# Mutational review of a minibinder against a Sistotremastrum protein

The target is a plastocyanin-like domain-containing protein from Sistotremastrum.

Target sequence: MPSLTTAYEVLLEVTNDTSDPITVEILREGIVWNSGPVILLRPHEGLTLILEAGSTYKYTFKNTNARVANVKVRSWRDLNLGVMDVFPSTMPSRMPGIGAVTVQPVEGVTINYIHRDVRSCPPS

Starting binder sequence: QKKKKSLVSTVFVLFKGKLYKLIFYYFDDEIYVKKEGNIDKDFKKFLRFIIKEQKKYFKKIASQ

Backbone model:
């Protein structure tokens, strides 16, 4: 019989609700967080990630504009996350350095955006 | 013998009259699924069952 007397799993449903492809890198826990598989998520595609409830998972989202978002997830319930939640269409073209902007679009999801250069190269 | 294997399997599932194409990925004892469109509540429960069965299959193959 399946049992809920042990650690249980929750689903993180990621949907690309934008018109652009993005990639999701699934980070692997070790001594430090390591690179893992990279998944291309085309418009209208969904990705189901199976998480142990209460455990921390990390993903790196990248879009076609070279924007990078480090997404941390820890949840005790199923979550839905749209790419629009990660890269809103109103997102500024320039952001502060890594860790300066932290967004929690839904409970259990924390996003930190990465910038490559914020001082001398205003566009891109 | 702890080799990290990357396995991919495509599974077609007929559920309540709709055909779903699911692409299962297996890496380092973890599984994830890609599909088109959103997953409704009814299919999500069924998907949990399929994920468990597919993970058993991948573990069997990865151990060979």
């Amino acid at each position: 019989m399946p049992s809920l007397t042990t650690a249980y799993e929750v689903l993180l449903e990621v949907t690309n609700d934008t018109s652009d492809p993005i990639t999701v890198e699934i980070l692997r826990e070790g001594i430090v967080w390591n690179s893992g598989p990279v998944i291309l998520l085309r418009p209208h595609e969904g990705l189901t990630l199976i998480l142990e409830a209460g455990s921390t998972y990390k993903y790196t989202f990248k879009n076609t504009n070279a924007r990078v978002a480090n997404v941390k997830v820890r949840s005790w319930r199923d979550l839905n996350l749209g790419v629009m939640d990660v890269f809103p269409s109103t997102m500024p073209s320039r952001m502060p350095g890594i860790g300066a902007v932290t967004v929690q679009p839904v409970e259990g999801v924390t996003i930190n955006y990465i910038h490559r250069d914020v001082r001398s190269c205003p566009p891109s | 013998q702890k080799k990290k294997k990357s396995l991919v399997s495509t599974v077609f599932v007929l559920f309540k009259g709709k055909l779903y194409k699911l692409i299962f990925y297996y890496f380092d004892d973890e599984i994830y699924v890609k599909k088109e469109g959103n997953i409704d509540k009814d299919f999500k429960k069924f998907l949990r069952f399929i994920i468990k069965e597919q993970k058993k299959y991948f573990k069997k193959i990865a151990s060979q």

All structures and outcomes here are computed predictions, and none has been checked by measurement.

## K34E

Binder Lys34, in strand 3, forms a salt bridge with target Glu45, hydrogen-bonds to the Leu40 backbone and lies against Leu41, near Arg42. With its charge reversed, the mutant scores far below the starting design, which remains the baseline. The model finds no reliable binding position, plausibly because glutamate would repel target Glu45 and cannot donate the hydrogen bond.

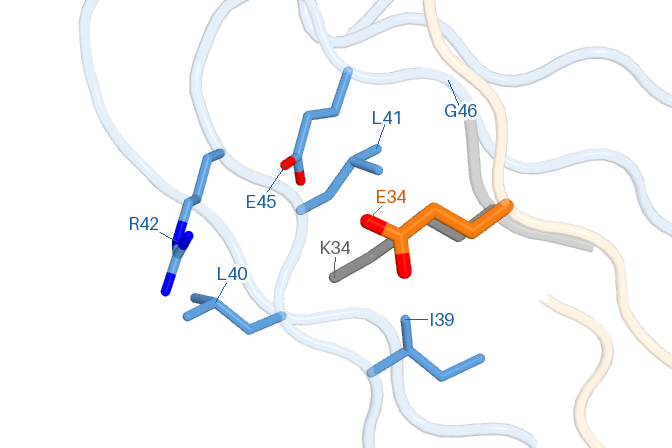
K34E near target Leu40, Arg42 and Glu45, with the old side chain in gray, the new one in orange and target residues in blue. The close-ups each come from a single predicted structure, whose polar contacts are dashed; the discussion ignores those that don't recur across predictions.

## K34F and K35Y

Aromatic rings replace binder Lys34, the partner of target Glu45, and binder Lys35, which rests on target Gly46 and pairs with its backbone. Predicted binding is greatly reduced, and the binder cannot be placed with confidence. Losing the polar contacts of its Lys34 may be responsible, but the two mutations cannot be separated.

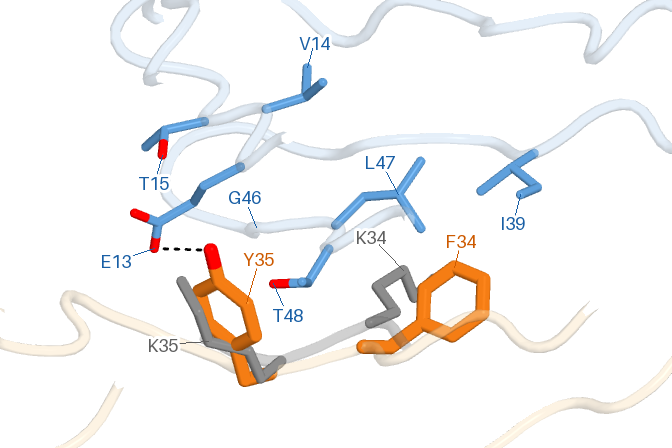
K34F and K35Y with target Glu13, Ile39, Gly46 and Thr48.

## F27H and R48S

This mutant changes binder Phe27, which leans on target Pro37, and binder Arg48, which reaches from the helix to target Leu11 and Asp78. The modelled interaction gets much weaker, leaving no dependable complex to inspect. Serine cannot keep the salt bridge to target Asp78, a likely cost, though either mutation could contribute.

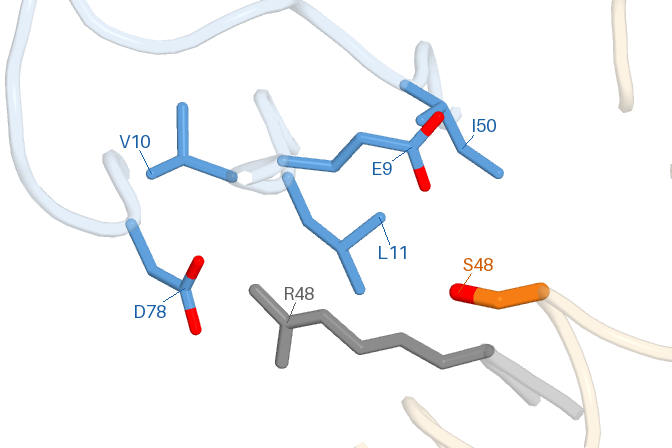
R48S with target Glu9, Leu11 and Asp78.

## G37R

Binder Gly37, in a loop, makes a backbone hydrogen bond with target His44. Arginine here is predicted to be neutral and is not kept. It preserves that bond and touches target Thr15, while binder Asn38 loses its hydrogen bond to the same threonine, so gains and losses may cancel.

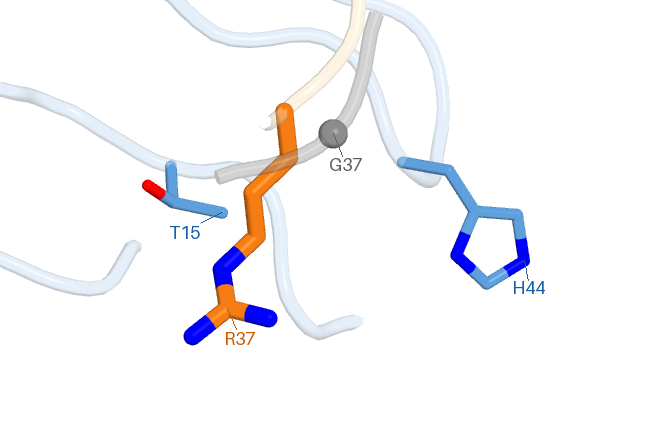
G37R beside target Thr15 and His44.

## E30G

Glycine replaces binder Glu30, a strand 3 residue salt-bridged to target Arg28. The mutant scores below the baseline. Position 30 is left without a lasting contact, and binder Asp28 also lets go of target Arg28. A flexible glycine may loosen the strand and the adjoining loop.

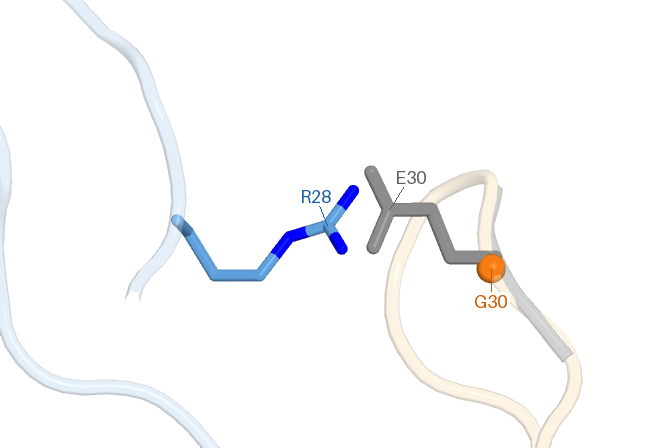
E30G beside target Arg28.

## K35A

Binder Lys35, which lies over target Gly46, is trimmed to alanine. This is predicted to be strongly deleterious, and no trustworthy pose emerges. Alanine could still make the backbone hydrogen bond, which suggests that the side chain matters too.

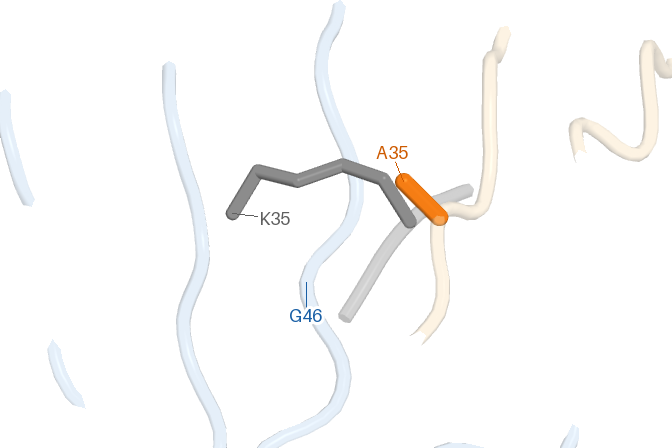
K35A beside target Gly46.

## K35H

The same binder lysine, whose only steady partner is target Gly46, becomes histidine. Predicted binding is greatly improved, and this mutant becomes the baseline. His35 retains the old contacts, rests against target Glu13 and hydrogen-bonds to target Thr48. Target Glu13 also gains a hydrogen bond from the backbone of binder Ile39 and draws binder Lys44 away from target Asp78. The compact, polar ring seems well suited to bridging neighboring target strands.

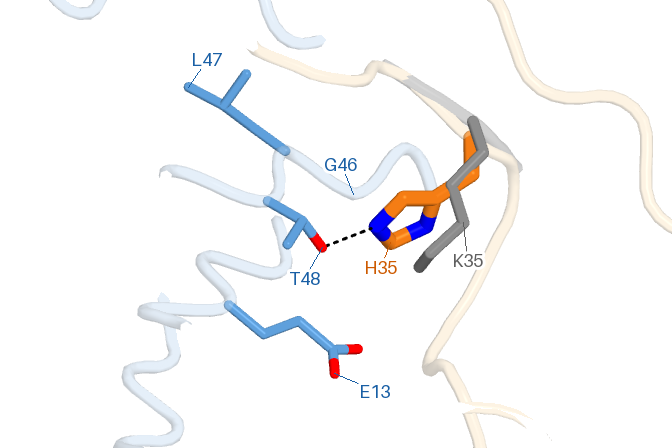
K35H with target Glu13, Gly46 and Thr48.

## K44N and I51V

Two binder helix residues are shortened: Lys44, which contacts target Leu11, Glu13 and Asn80, and Ile51, which touches target Ile50. The pair scores far below the baseline. Val51 still reaches its partner, whereas Asn44 holds on to nothing, making the lost lysine the likelier, though unproven, cause.

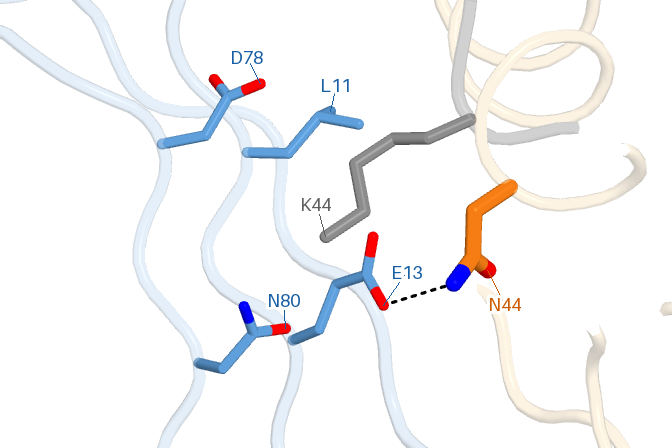
K44N with target Leu11, Glu13, Asp78 and Asn80.

## H35T and K44M

Here the binder exchanges His35, which spans target Glu13, Gly46 and Thr48, and Lys44, which is salt-bridged to that glutamate. The modelled interaction becomes far weaker. Thr35 keeps only the backbone bond, and Met44 only the contact with target Leu11. Neither replaces the polar side-chain interactions, which probably explains the combined loss.

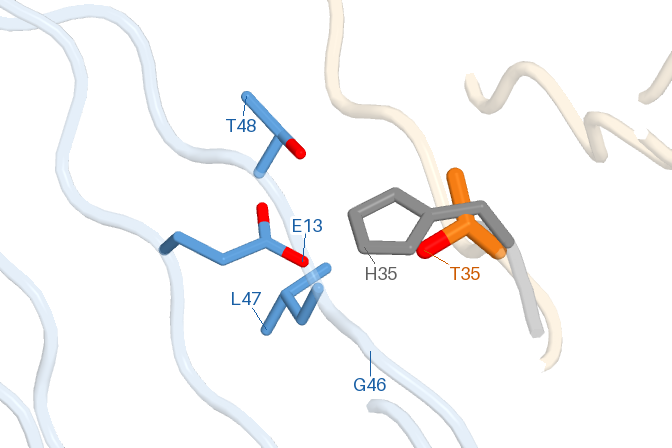
H35T with target Glu13, Gly46 and Thr48.

## V33Q and H35N

Both mutated binder residues hydrogen-bond to target Thr48, Val33 through its backbone and His35 through its ring. Predicted binding is sharply reduced. Gln33 adds a hydrogen bond to target Thr48, but Asn35 reaches neither that residue nor target Glu13, and binder Ile39 also disengages. An amide appears to be a poor substitute for the ring, although Gln33 may carry its own cost.

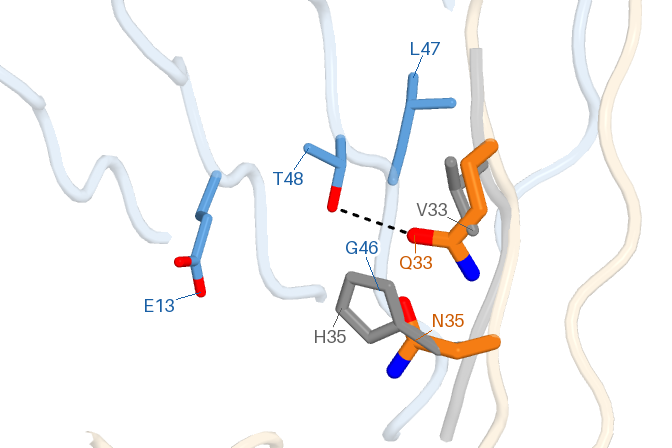
V33Q and H35N with target Glu13, Gly46 and Thr48.

## F27W and N38P

Binder Phe27, on target Pro37, grows to tryptophan, while binder Asn38, hydrogen-bonded to target Thr15, becomes proline. The mutant scores above the baseline, and both mutations carry forward. Trp27 covers target Gly36 as well as Pro37, Pro38 only grazes the target, and binder Lys52 picks up target Glu9 and Ile50. The broader ring, a stiffer loop or both could be helping.

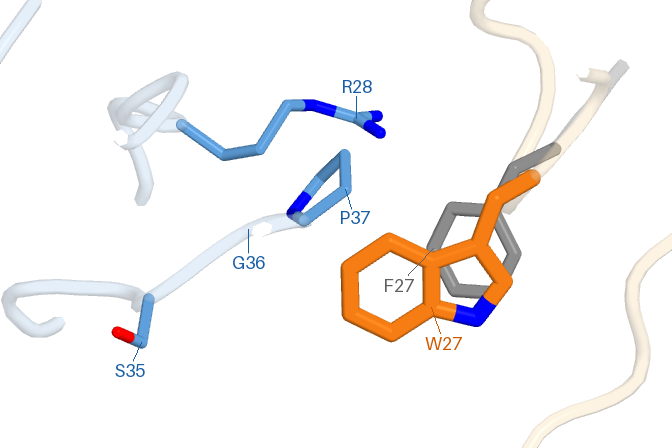
F27W with target Arg28, Gly36 and Pro37.

## W27H

Histidine replaces binder Trp27 over target Gly36 and Pro37. Predicted binding is essentially unchanged, so tryptophan stays. His27 still touches target Pro37, suggesting that a smaller ring suffices in this setting. That also casts suspicion on R48S in the earlier F27H and R48S mutant.

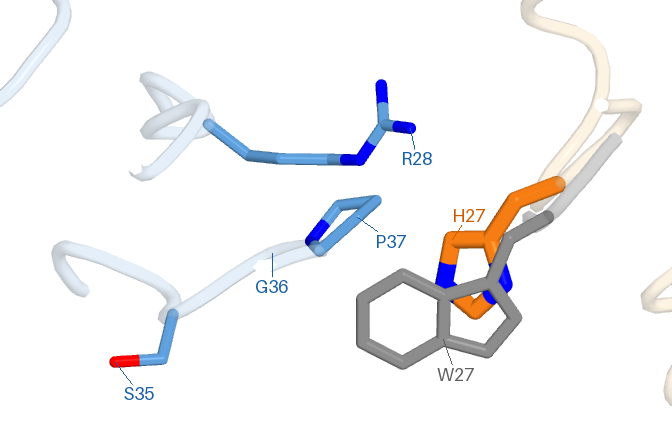
W27H with target Gly36 and Pro37.

## K34L and L47I

Leucine replaces binder Lys34, which engages target Ile39, Leu40 and Glu45, and isoleucine replaces binder Leu47, which just brushes target Thr48. The combination is predicted to be deleterious. Both new residues make only glancing contacts. The lost salt bridge and hydrogen bond are the probable cause, consistent with the other mutants lacking binder Lys34.

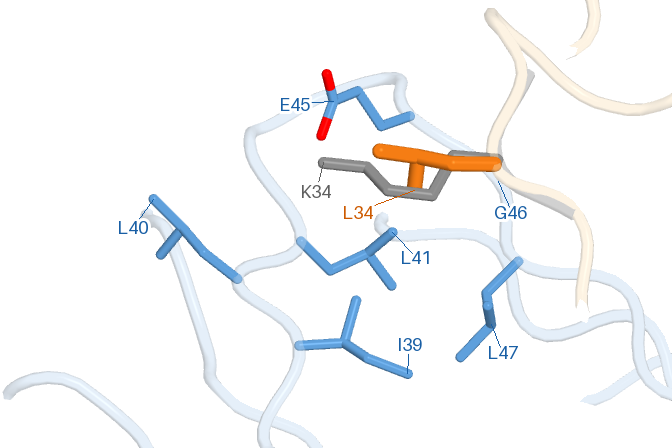
K34L with target Ile39, Leu40 and Glu45.

## E30Q and I31L

In binder strand 3, this mutant alters Glu30, salt-bridged to target Arg28, and Ile31, which scarcely reaches target Ile50. The modelled interaction gets stronger, and the baseline adopts both mutations. Leu31 settles against target Ile50 and pairs with its backbone, Gln30 meets target Tyr57, and binder Trp27 gains target Ile26 and Arg28. Binder Lys44 switches back to target Asp78. Longer strand pairing may outweigh the lost salt bridge at position 30, but the credit belongs to the pair.

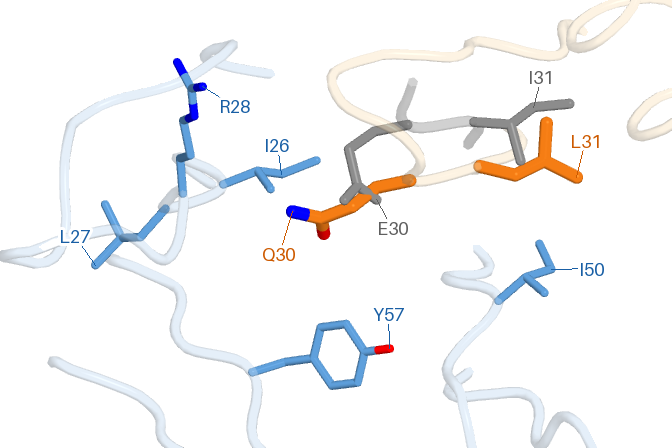
E30Q and I31L with target Arg28, Ile50 and Tyr57.

## L47F and K55R

On the binder helix, Leu47 has no persistent target contact, and Lys55 forms a salt bridge with target Glu9. Changing them to phenylalanine and arginine scores about level with the baseline, which is retained. Arg55 preserves the salt bridge, and Phe47 reaches target Leu11 and Thr48. The contacts do not explain why this extra packing brings no gain.

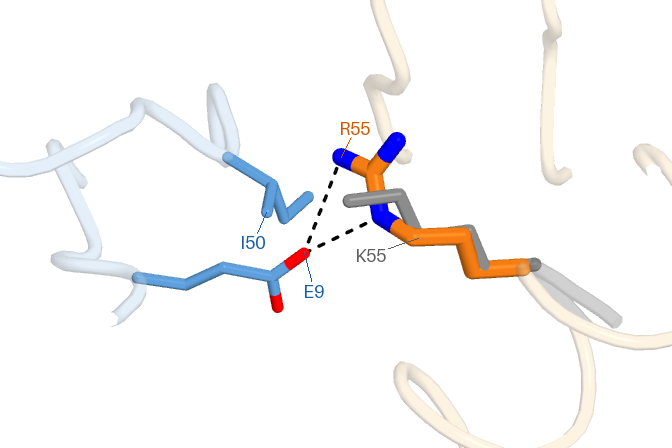
K55R with target Glu9 and Ile50.

## K3Y and Y32F

Binder Lys3, a loop residue with no stable partner, becomes tyrosine, and binder Tyr32, nestled among target Ile26, Ile39, Leu47 and Leu49, loses its hydroxyl. Together the mutations are predicted to be neutral, and neither is kept. Tyr3 skims target Val38, while Phe32 holds the same hydrophobic patch and adds target Pro37. The ring at position 32 seems to matter more than the hydroxyl.

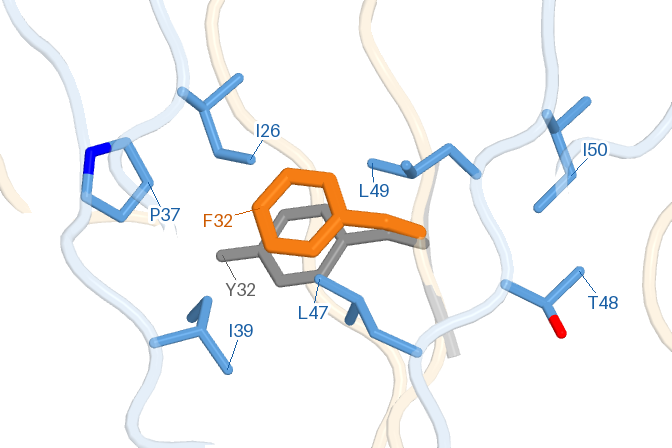
Y32F with target Ile26, Pro37, Ile39, Leu47 and Leu49.

## K3Y

The unengaged binder Lys3 now becomes tyrosine on its own. Predicted binding is about unchanged, and the baseline stands. Tyr3 makes no consistent contact, so the position probably lies outside the working interface. This also implies that Y32F is roughly neutral.

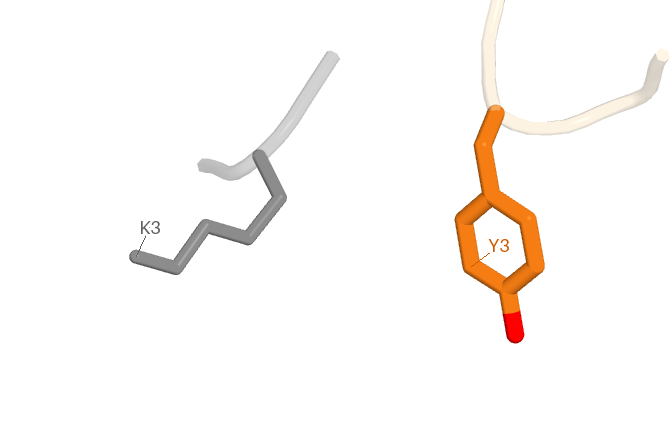
K3Y, with the old binder overlaid on the new pose and no target residue near enough to draw.

## L31V and I39N

Valine replaces binder Leu31 and asparagine replaces binder Ile39, which respectively hold target Ile50 and Glu13 through packing and backbone hydrogen bonds. The mutant scores far below the baseline and is dropped. Val31 only brushes target Thr48 and Leu49, Asn39 comes away from the target, and binder His35 loses target Glu13. Both ends of the paired segment seem to loosen, though each mutation's share is unknown.

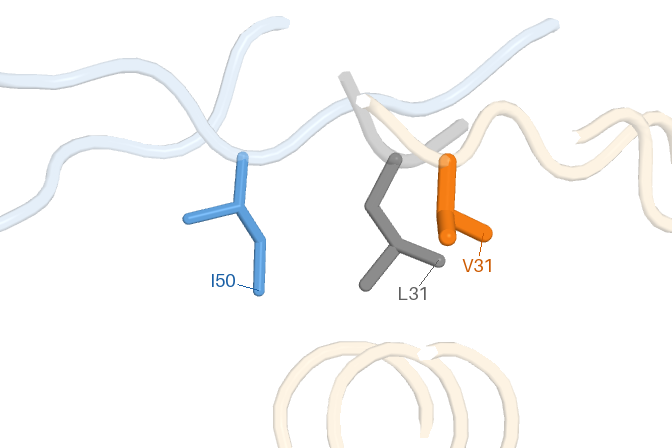
L31V beside target Ile50.

## The resulting design

The best design is the baseline reached with E30Q and I31L. It also carries F27W, K35H and N38P, scores far above the start and has a confidently predicted interface.

Final sequence: QKKKKSLVSTVFVLFKGKLYKLIFYYWDDQLYVKHEGPIDKDFKKFLRFIIKEQKKYFKKIASQ

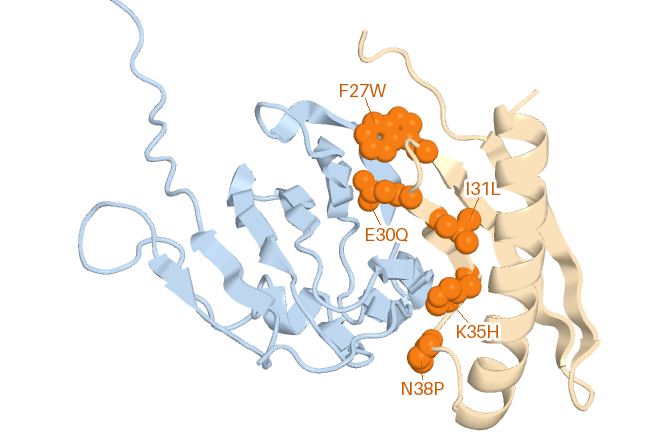
The whole final complex, with the target in pale blue, the binder in pale orange and the side chains that differ from the start as orange spheres.

## What this target wants from a binder

The predictions favor a binder strand that pairs along the target's strand from His44 to Ile50, using the backbone at binder positions 31, 33, 35 and 37. Its side chains should supply an aromatic ring at 32 for the hydrophobic patch, lysine at 34 for target Glu45 and the Leu40 backbone, and histidine at 35 for target Glu13 and Thr48. That histidine is the only gain traced to a single mutation. Leucine at 31, introduced with glutamine at 30, extends the pairing, which the isoleucine and valine versions do not.

Around this strand, the model favors a ring at binder position 27 over target Pro37, and the best design keeps binder Asp28 on target Arg28 and binder Ile39 on target Glu13. On the binder helix, positive side chains at 44, 48 and 55 complement target Asp78 and Glu9, while a hydrophobic one at 51 covers target Leu11 and Ile50.

The predictions argue against glutamate at binder position 34, alanine at 35 and glycine at 30. Paired mutations also caution, less directly, against hydrophobic residues at 34, threonine, asparagine or tyrosine at 35, valine at 31, asparagine at 39 and removing the charge at 44 or 48.